# A two-helix minibinder against a Bacteroidota NADH-quinone oxidoreductase

A surface that mixes aromatic rings, methionines, charged groups and exposed backbone poses an awkward chemical problem. A binder must cover the nonpolar patches while replacing the water that it strips from the polar groups between them. The site studied here, on an NADH-quinone oxidoreductase from Bacteroidota, was of this kind, and was assembled from strands, helices and loops.

The target sequence, possibly a single domain of the protein, was: MTNDVLKIKLAELLPAATFEEGTEWITIQLSPQDFSTSMQLLYRDDLLSMNYLFCLTCVDWKTHLTMVYHLTSTTHRCPLVIKVKLENTKPEIETVSHFWKTAIFHEREVYEMFGVNFLNHPDLRLLILPDGWEGKNPMRKDFEDPVNMIKL

The starting design, a minibinder of 68 residues, was: SELEEAIVIAEVFVSKLYFLKKEQGKKEMPRLRMLAELRKRKIRELFGDNKELIDFYVGQLDEIINSN

Structure prediction before any mutation:
Amino acid sequence: MTNDVLKIKLAELLPAATFEEGTEWITIQLSPQDFSTSMQLLYRDDLLSMNYLFCLTCVDWKTHLTMVYHLTSTTHRCPLVIKVKLENTKPEIETVSHFWKTAIFHEREVYEMFGVNFLNHPDLRLLILPDGWEGKNPMRKDFEDPVNMIKL
Amino acid sequence: SELEEAIVIAEVFVSKLYFLKKEQGKKEMPRLRMLAELRKRKIRELFGDNKELIDFYVGQLDEIINSN
């Protein structure tokens, strides 16, 4: 599978997705409303064979959050990056942990660090942060003085 | 198993730090360093006496945070 073939297939499978220009790996943006259906289609498509989620991150741009999902296939090895913009007040998105089980731990960390609510997550709770840090979300840009607030 | 789960968590920590650094600029390095320290602490908790696995994953996090 090449980037060109992946791009053609993605345009057919996900007609509402938009492609980013100038990226090393094929990168698409999805709207929040299309996200759950699109991720299901990506998981189930036999030709794409996107069976491995190798990274799930969140970036705070001050005006919004961006969820970033990294998928690939264990057979064809062509990576796919998926970005979803979320509003930064009460951000929420559907869990993908029913498709990619490693997402359980990825999502718990994003939940604690950024405050993203992963709907239908099987066990959404703190992973890394000490007791009393729920809701502080130290990777958010509105979190004051993160180095001095975390006593290691 | 507990060991398999701990390995999955450690692999997540390393890959996420790498991609966060790649996505964010140098002004965010204090937050990334804080995150790396929290992840190293959790890795030590998860692996307990397994110094080889601790050194392996802690080393990867340090390599990411200290690289250009």
């Amino acid at each position: 599978m090449t980037n060109d073939v992946l791009k053609i297939k993605l345009a057919e499978l996900l007609p509402a997705a938009t492609f980013e220009e100038g990226t090393e790996w094929i990168t698409i943006q999805l709207s929040p409303q299309d996200f759950s259906t699109s991720m299901q289609l990506l998981y189930r498509d036999d030709l794409l064979s996107m069976n491995y989620l190798f990274c799930l991150t969140c970036v705070d741009w001050k005006t919004h959050l961006t969820m970033v999902y990294h998928l690939t296939s264990t057979t064809h090895r062509c990576p796919l990056v998926i970005k979803v913009k979320l509003e930064n007040t009460k951000p929420e998105i559907e869990t993908v942990s029913h498709f990619w089980k490693t997402a359980i731990f990825h999502e718990r960390e994003v939940y604690e660090m950024f405050g993203v609510n992963f709907l239908n997550h099987p066990d959404l709770r703190l992973l890394i942060l000490p007791d009393g840090w729920e809701g502080k979300n130290p990777m958010r840009k509105d979190f004051e003085d993160p180095v001095n607030m975390i006593k290691l | 198993s507990e060991l398999e789960e701990a390995i999955v968590i450690a692999e997540v920590f390393v890959s996420k730090l790498y991609f966060l650094k790649k996505e964010q600029g140098k002004k965010e390095m204090p937050r990334l360093r804080m995150l790396a320290e929290l992840r190293k602490r959790k890795i030590r908790e998860l692996f307990g006496d397994n110094k080889e696995l601790i050194d392996f994953y802690v080393g990867q996090l340090d390599e990411i945070i200290n690289s250009n």

All structures and binding effects were predicted by a model, and experiments might show something different.

Helix 1 of the binder ran from the target's F105 and H106 to the strands bearing F54, C55, T57 and H70. Helix 2 lay against the target's M113 and the loops around I128 and M139. Each mutant was made from the best design so far, called the incumbent, and compared with it. Replacements always refer to the binder.

## The strand face and the loops beside it

L20V was predicted to bind much more strongly than the starting design. Both leucine and valine at this helix 1 position packed against the target's T57. With valine, the binder's E23 gained a hydrogen bond to the target's H70, while its K16 and M34 lost contact with T57 and P138, respectively. The shorter side chain may have let the helix settle better on the strands, although the contacts did not explain so large a gain. This mutant became the incumbent.

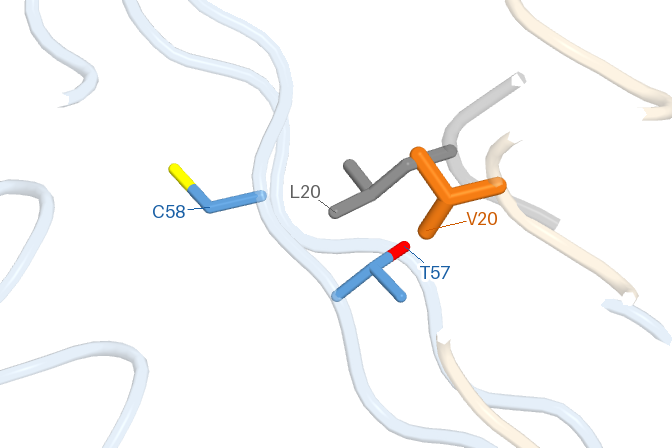
L20V beside the target's T57 and C58, with the old side chain in gray, the new one in orange and target residues in blue. Dashes in these pictures mark polar contacts in a single prediction; the text follows the consensus of the predictions, so the two can differ.

As for K16Y/M34W, the binder ended up binding better in the model. On helix 1, K16 had formed a salt bridge with the target's E109 and hydrogen bonds to the backbone of L56 and H106; tyrosine gave these up and packed on T57 and E109. On helix 2, M34 had touched the target's M139, P146, M149 and I150, whereas tryptophan lay against W133 and P138, plausible partners for a broad ring. Neither replacement could be credited alone, and both were carried forward.

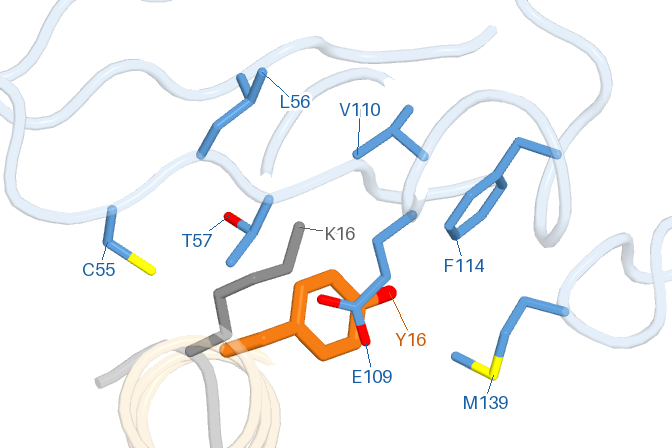
K16Y among the target's C55, L56, T57 and E109.

F19Y/W34M, assessed against the target, gave a large loss in predicted affinity. Tyrosine on helix 1 kept the phenylalanine's partners, the target's W25, F54, C55 and H70. Methionine left the target's W133 and P138 for M139, P146, V147 and I150, and the binder's R31 lost a hydrogen bond to the backbone of M139 and came near the like charge of K141. Either the added hydroxyl or the rearranged loop contacts could have been costly. The incumbent stood.

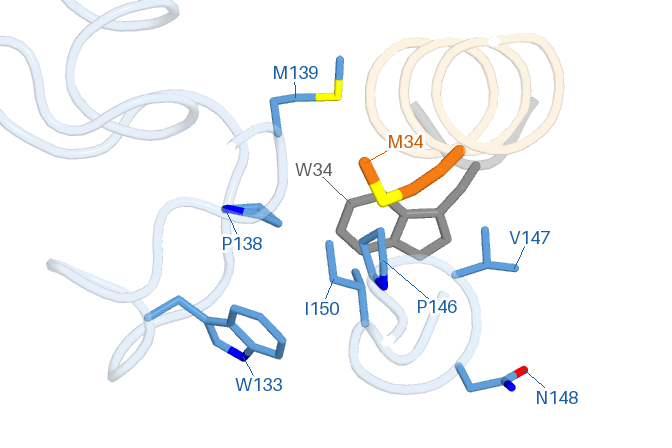
W34M with the target's W133, P138, M139, P146, V147 and I150.

With V20A/L38N, computed binding came out about equal to the incumbent's. Alanine scarcely reached the target's T57, and asparagine on helix 2 exchanged the leucine's packing on I128 for glancing contact with M113 and L152. The binder's Y16 gained a hydrogen bond to the backbone of C58, which may have offset the lost packing. Neither replacement was kept.

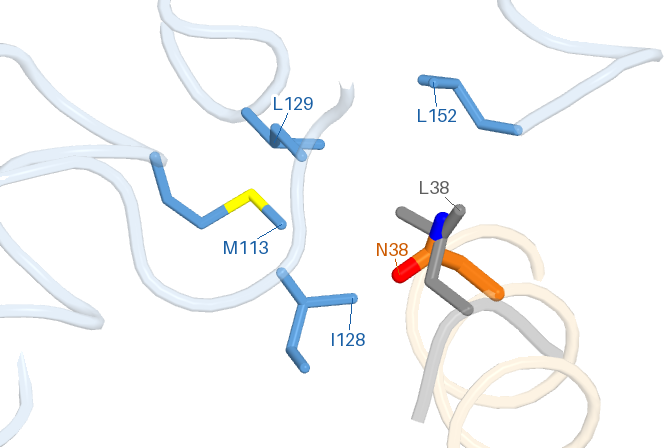
L38N near the target's M113, I128 and L152.

## Around E109 and the flanking loops

Set against the incumbent, F13I/V20I was predicted to be stronger. F13 on helix 1 had covered the target's L127 and I128, while isoleucine touched only I128. At position 20, the extra carbon shifted the contact from the target's T57 to M139. A compact aliphatic group may have fitted beside the loop more easily than a ring, but the two effects were not separated. Both replacements were adopted.

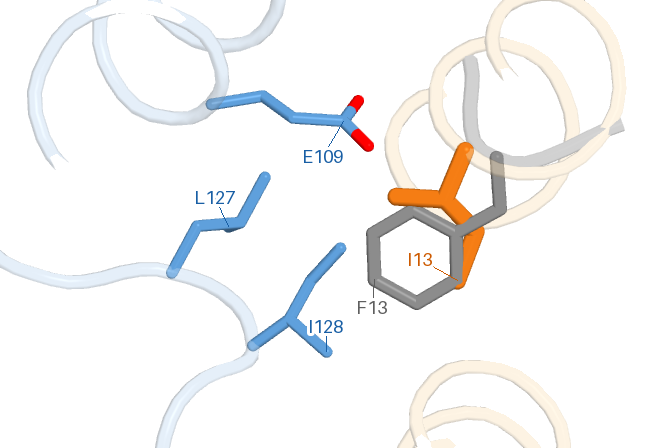
F13I beside the target's E109, L127 and I128.

V12T/R31W left the binder with far worse predicted binding. Threonine on helix 1 preserved the valine's contacts with the target's F105 and H106. On helix 2, tryptophan still packed on M139 and M149 but lost the arginine's hydrogen bonds to the backbone of P138, M139 and R140. A guanidinium group can serve several carbonyls at once, as an indole cannot, so position 31 was the likelier cause. The mutant was discarded.

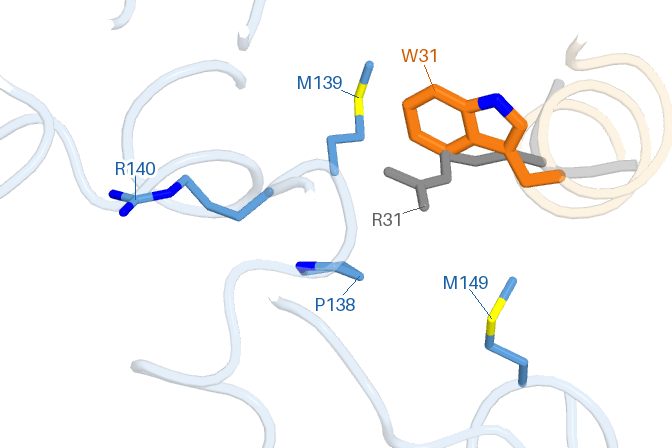
R31W against the target's P138, M139, R140 and M149.

For Y16S/I20V, the model gave a gain in affinity. Where tyrosine had packed on the target's T57 and E109, serine made a hydrogen bond to E109. Valine at position 20 now touched both T57 and M139, and the binder's K42 gained packing on L127, although its S15 lost a hydrogen bond to the backbone of F54. A small hydroxyl side chain could plausibly satisfy the carboxylate while leaving room for valine nearby. The pair entered the incumbent together.

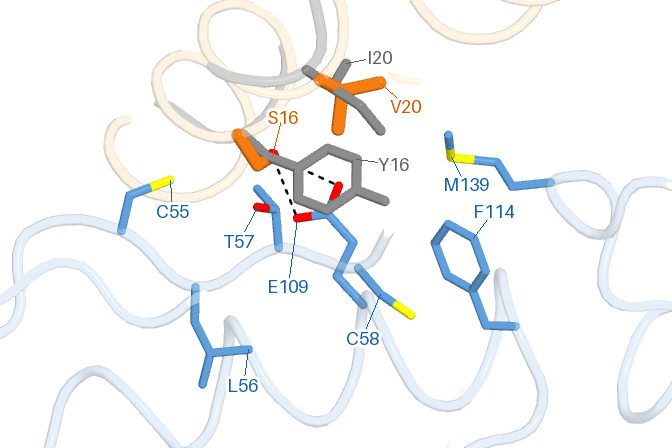
Y16S and I20V with the target's C55, T57, E109 and M139.

With R39W, predicted binding came out far weaker than for the incumbent. R39 on helix 2 had formed a salt bridge with the target's E109 and packed on I128. Tryptophan kept I128 and added M113, but the salt bridge disappeared, as did the hydrogen bond from the binder's E23 to T57. This lone replacement suggested that extra nonpolar contact could not repay the loss of a countercharge for E109. Arginine was retained.

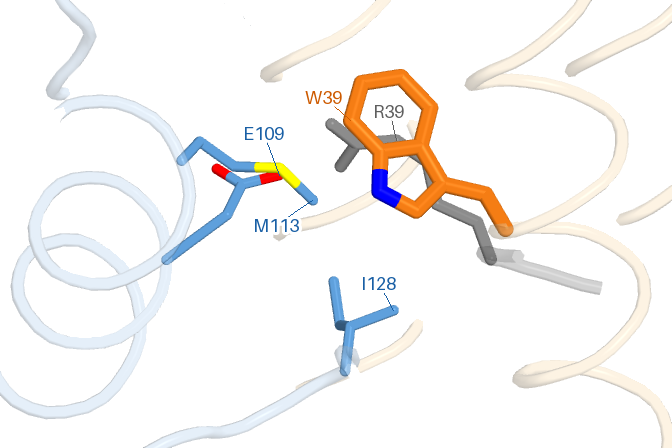
R39W among the target's E109, M113 and I128.

## The aromatic cluster and the outlying contacts

Relative to the incumbent, I13F/F19Y was computed to be much weaker. Phenylalanine at position 13 regained the target's L127, while tyrosine at 19 kept F54, C55 and H70 but lost W25. The binder's V20, E23 and R39 also lost contact with M139, T57 and I128, respectively. Such scattered changes suggested that the larger side chains had shifted the binder, and neither was kept.

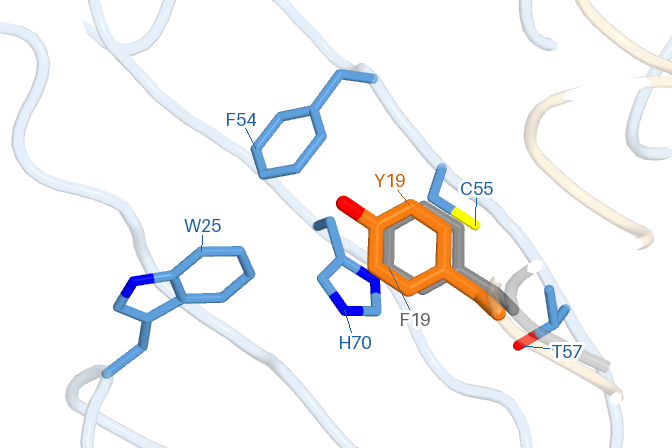
F19Y beside the target's W25, F54, C55 and H70.

In the case of P30K/W34M, the binder ended up binding worse in the prediction. Neither proline nor lysine at position 30 of helix 2 made lasting contact with the target. Methionine at 34 touched only the target's I150, where tryptophan had covered W133, P138 and M149. The reduced packing was a possible cause, but so was an effect of position 30 on the helix itself. The incumbent was unchanged.

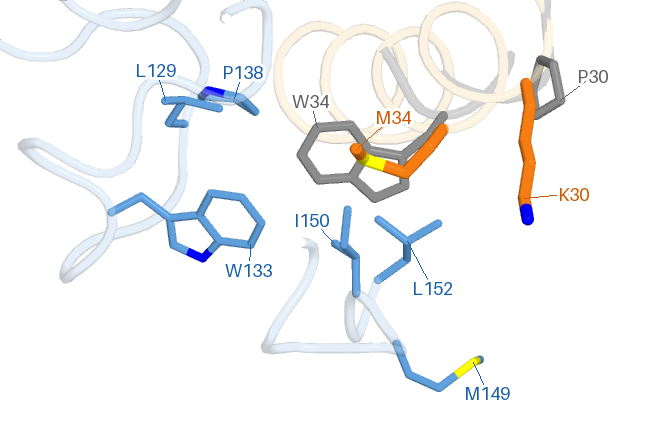
W34M and P30K, shown with the target's W133, P138, M149 and I150.

I9D/V20I brought a large loss in predicted affinity. The model could not place this mutant on the target with confidence, so its contacts could not be read. I9 on helix 1 had packed on the target's F105 and L127, and V20 on T57 and M139. Because isoleucine at 20 had been accommodated earlier, suspicion fell on the aspartate, a charge placed against nonpolar partners. The pair was rejected.

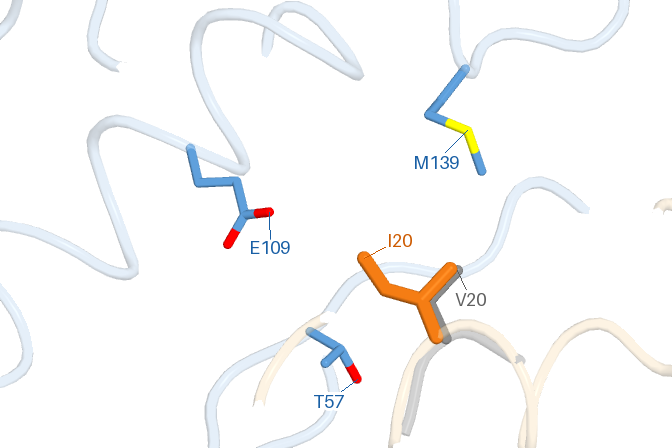
V20I with the target's T57, E109 and M139.

With F19Y alone, modelled binding came out weaker than for the incumbent. The ring again kept the target's F54, C55 and H70 and lost W25. The added hydroxyl gained no hydrogen bond, and may have been hard to accommodate in this largely aromatic cluster. Since the loss was smaller than with I13F/F19Y, the comparison also favored isoleucine at 13, at least alongside tyrosine. F19 stayed.

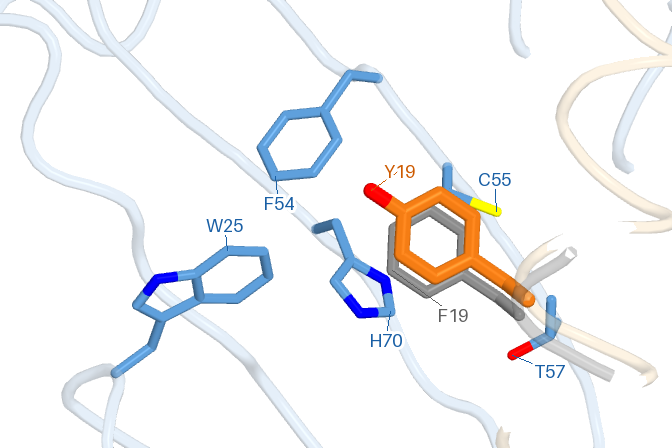
F19Y within the target's cluster of W25, F54, C55 and H70.

V12T/W34D and the incumbent were predicted to be roughly equivalent. Threonine again kept the target's F105 and H106. Aspartate lost W133 and P138 but touched M149 and I150, while the binder's L35 picked up P138 and its S15 recovered the hydrogen bond to the backbone of F54. Tryptophan at 34 therefore seemed dispensable, perhaps because neighbors could compensate. The tolerance of V12T here also pointed to R31W as the source of that earlier loss. Neither replacement was adopted.

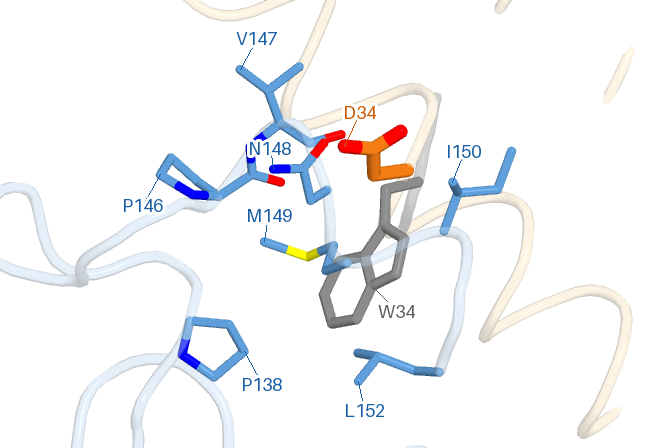
W34D near the target's P138, M149 and I150.

As for F19M/R39F, the binder was expected to bind far worse. Methionine abandoned the target's aromatic cluster and touched only T57. Phenylalanine at 39 packed on M113, I128 and M139 but could not pair with E109, and the salt bridge between the binder's E28 and the target's K141 was lost too. Both helices had been disturbed, so the cost could not be apportioned. The incumbent remained.

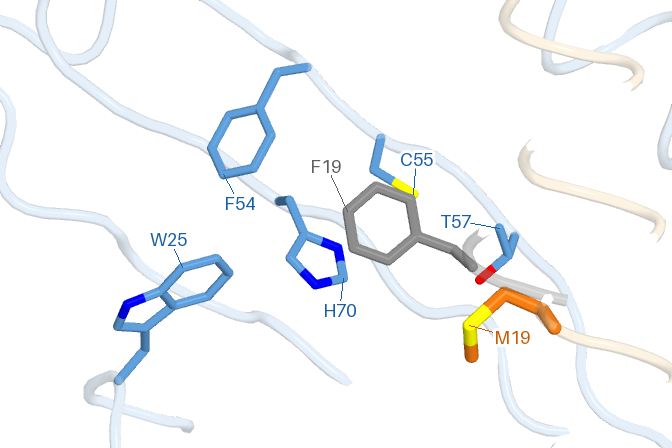
F19M with the target's W25, F54, C55, T57 and H70.

F19E/K42I showed a large drop in computed affinity. Glutamate touched the target's C55 and T57 but left W25, F54 and H70. On helix 2, isoleucine packed on I128 in place of the lysine's packing and backbone hydrogen bond at L127. A carboxylate was probably a poor substitute for the ring, although the lost hydrogen bond may have contributed. Both replacements were set aside.

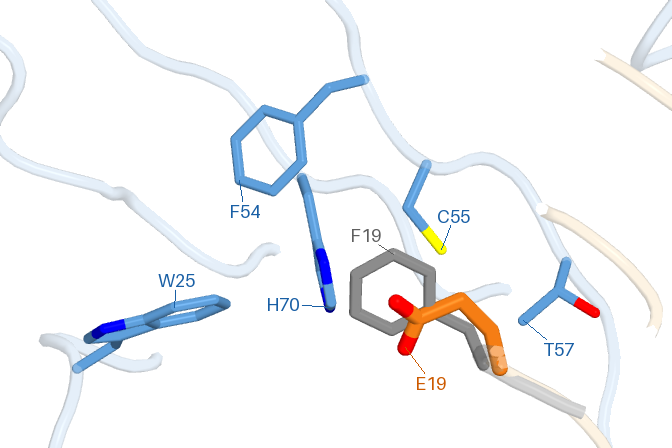
F19E beside the target's W25, F54, C55, T57 and H70.

With F19Y/E23M, predicted binding came out weaker than for the incumbent. Tyrosine retained only the target's F54 and C55. E23 on helix 1 had hydrogen-bonded to T57 and packed on V59; methionine gave up the bond and packed on T57, V59 and V68. The outcome resembled that of F19Y alone, so the new packing offered no evident rescue, and the mutant was not kept.

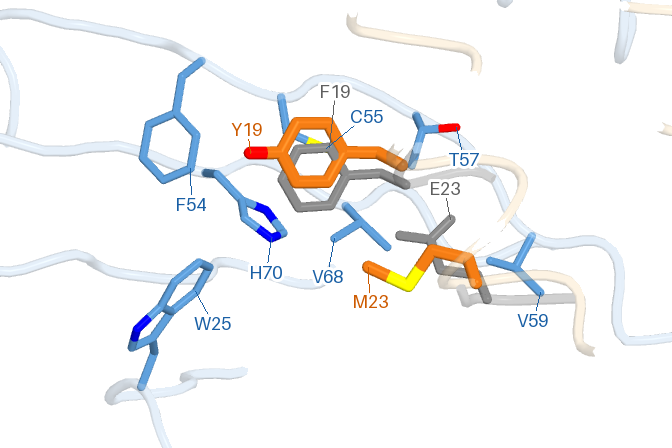
E23M and F19Y with the target's W25, F54, C55, T57, V59, V68 and H70.

## The interface as a whole

The best design was the incumbent established by Y16S/I20V, which differed from the start by F13I/K16S/L20V/M34W. It was predicted to bind much more strongly than the starting design, with a confidently modelled interface.

Its sequence was: SELEEAIVIAEVIVSSLYFVKKEQGKKEMPRLRWLAELRKRKIRELFGDNKELIDFYVGQLDEIINSN

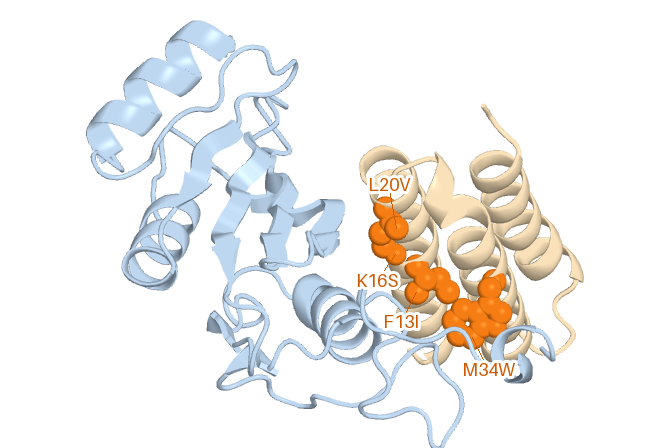
The whole final complex, with the target in pale blue, the binder in pale orange and the side chains that differ from the start as orange spheres.

On helix 1, the predictions favored phenylalanine at 19 against the target's W25, F54, C55 and H70, flanked by compact aliphatic side chains: valine at 20 on T57 and M139, and isoleucine at 13 on I128 and at 9 on F105 and L127. Serine at 16 suited E109, although it was never tested alone.

On helix 2, they favored arginine at 39 to pair with the target's E109 and, less directly, arginine at 31 to bind the backbone of P138 and R140. Tryptophan at 34 covered W133, P138 and M149, but that position, like 12 and 38, accepted a polar side chain in a paired replacement.

The predictions argued against aromatic rings in place of either arginine, leucine at 20, and tyrosine at 19. On the weaker evidence of paired replacements, they also disfavored methionine or glutamate at 19, phenylalanine at 13 and a negative charge at 9.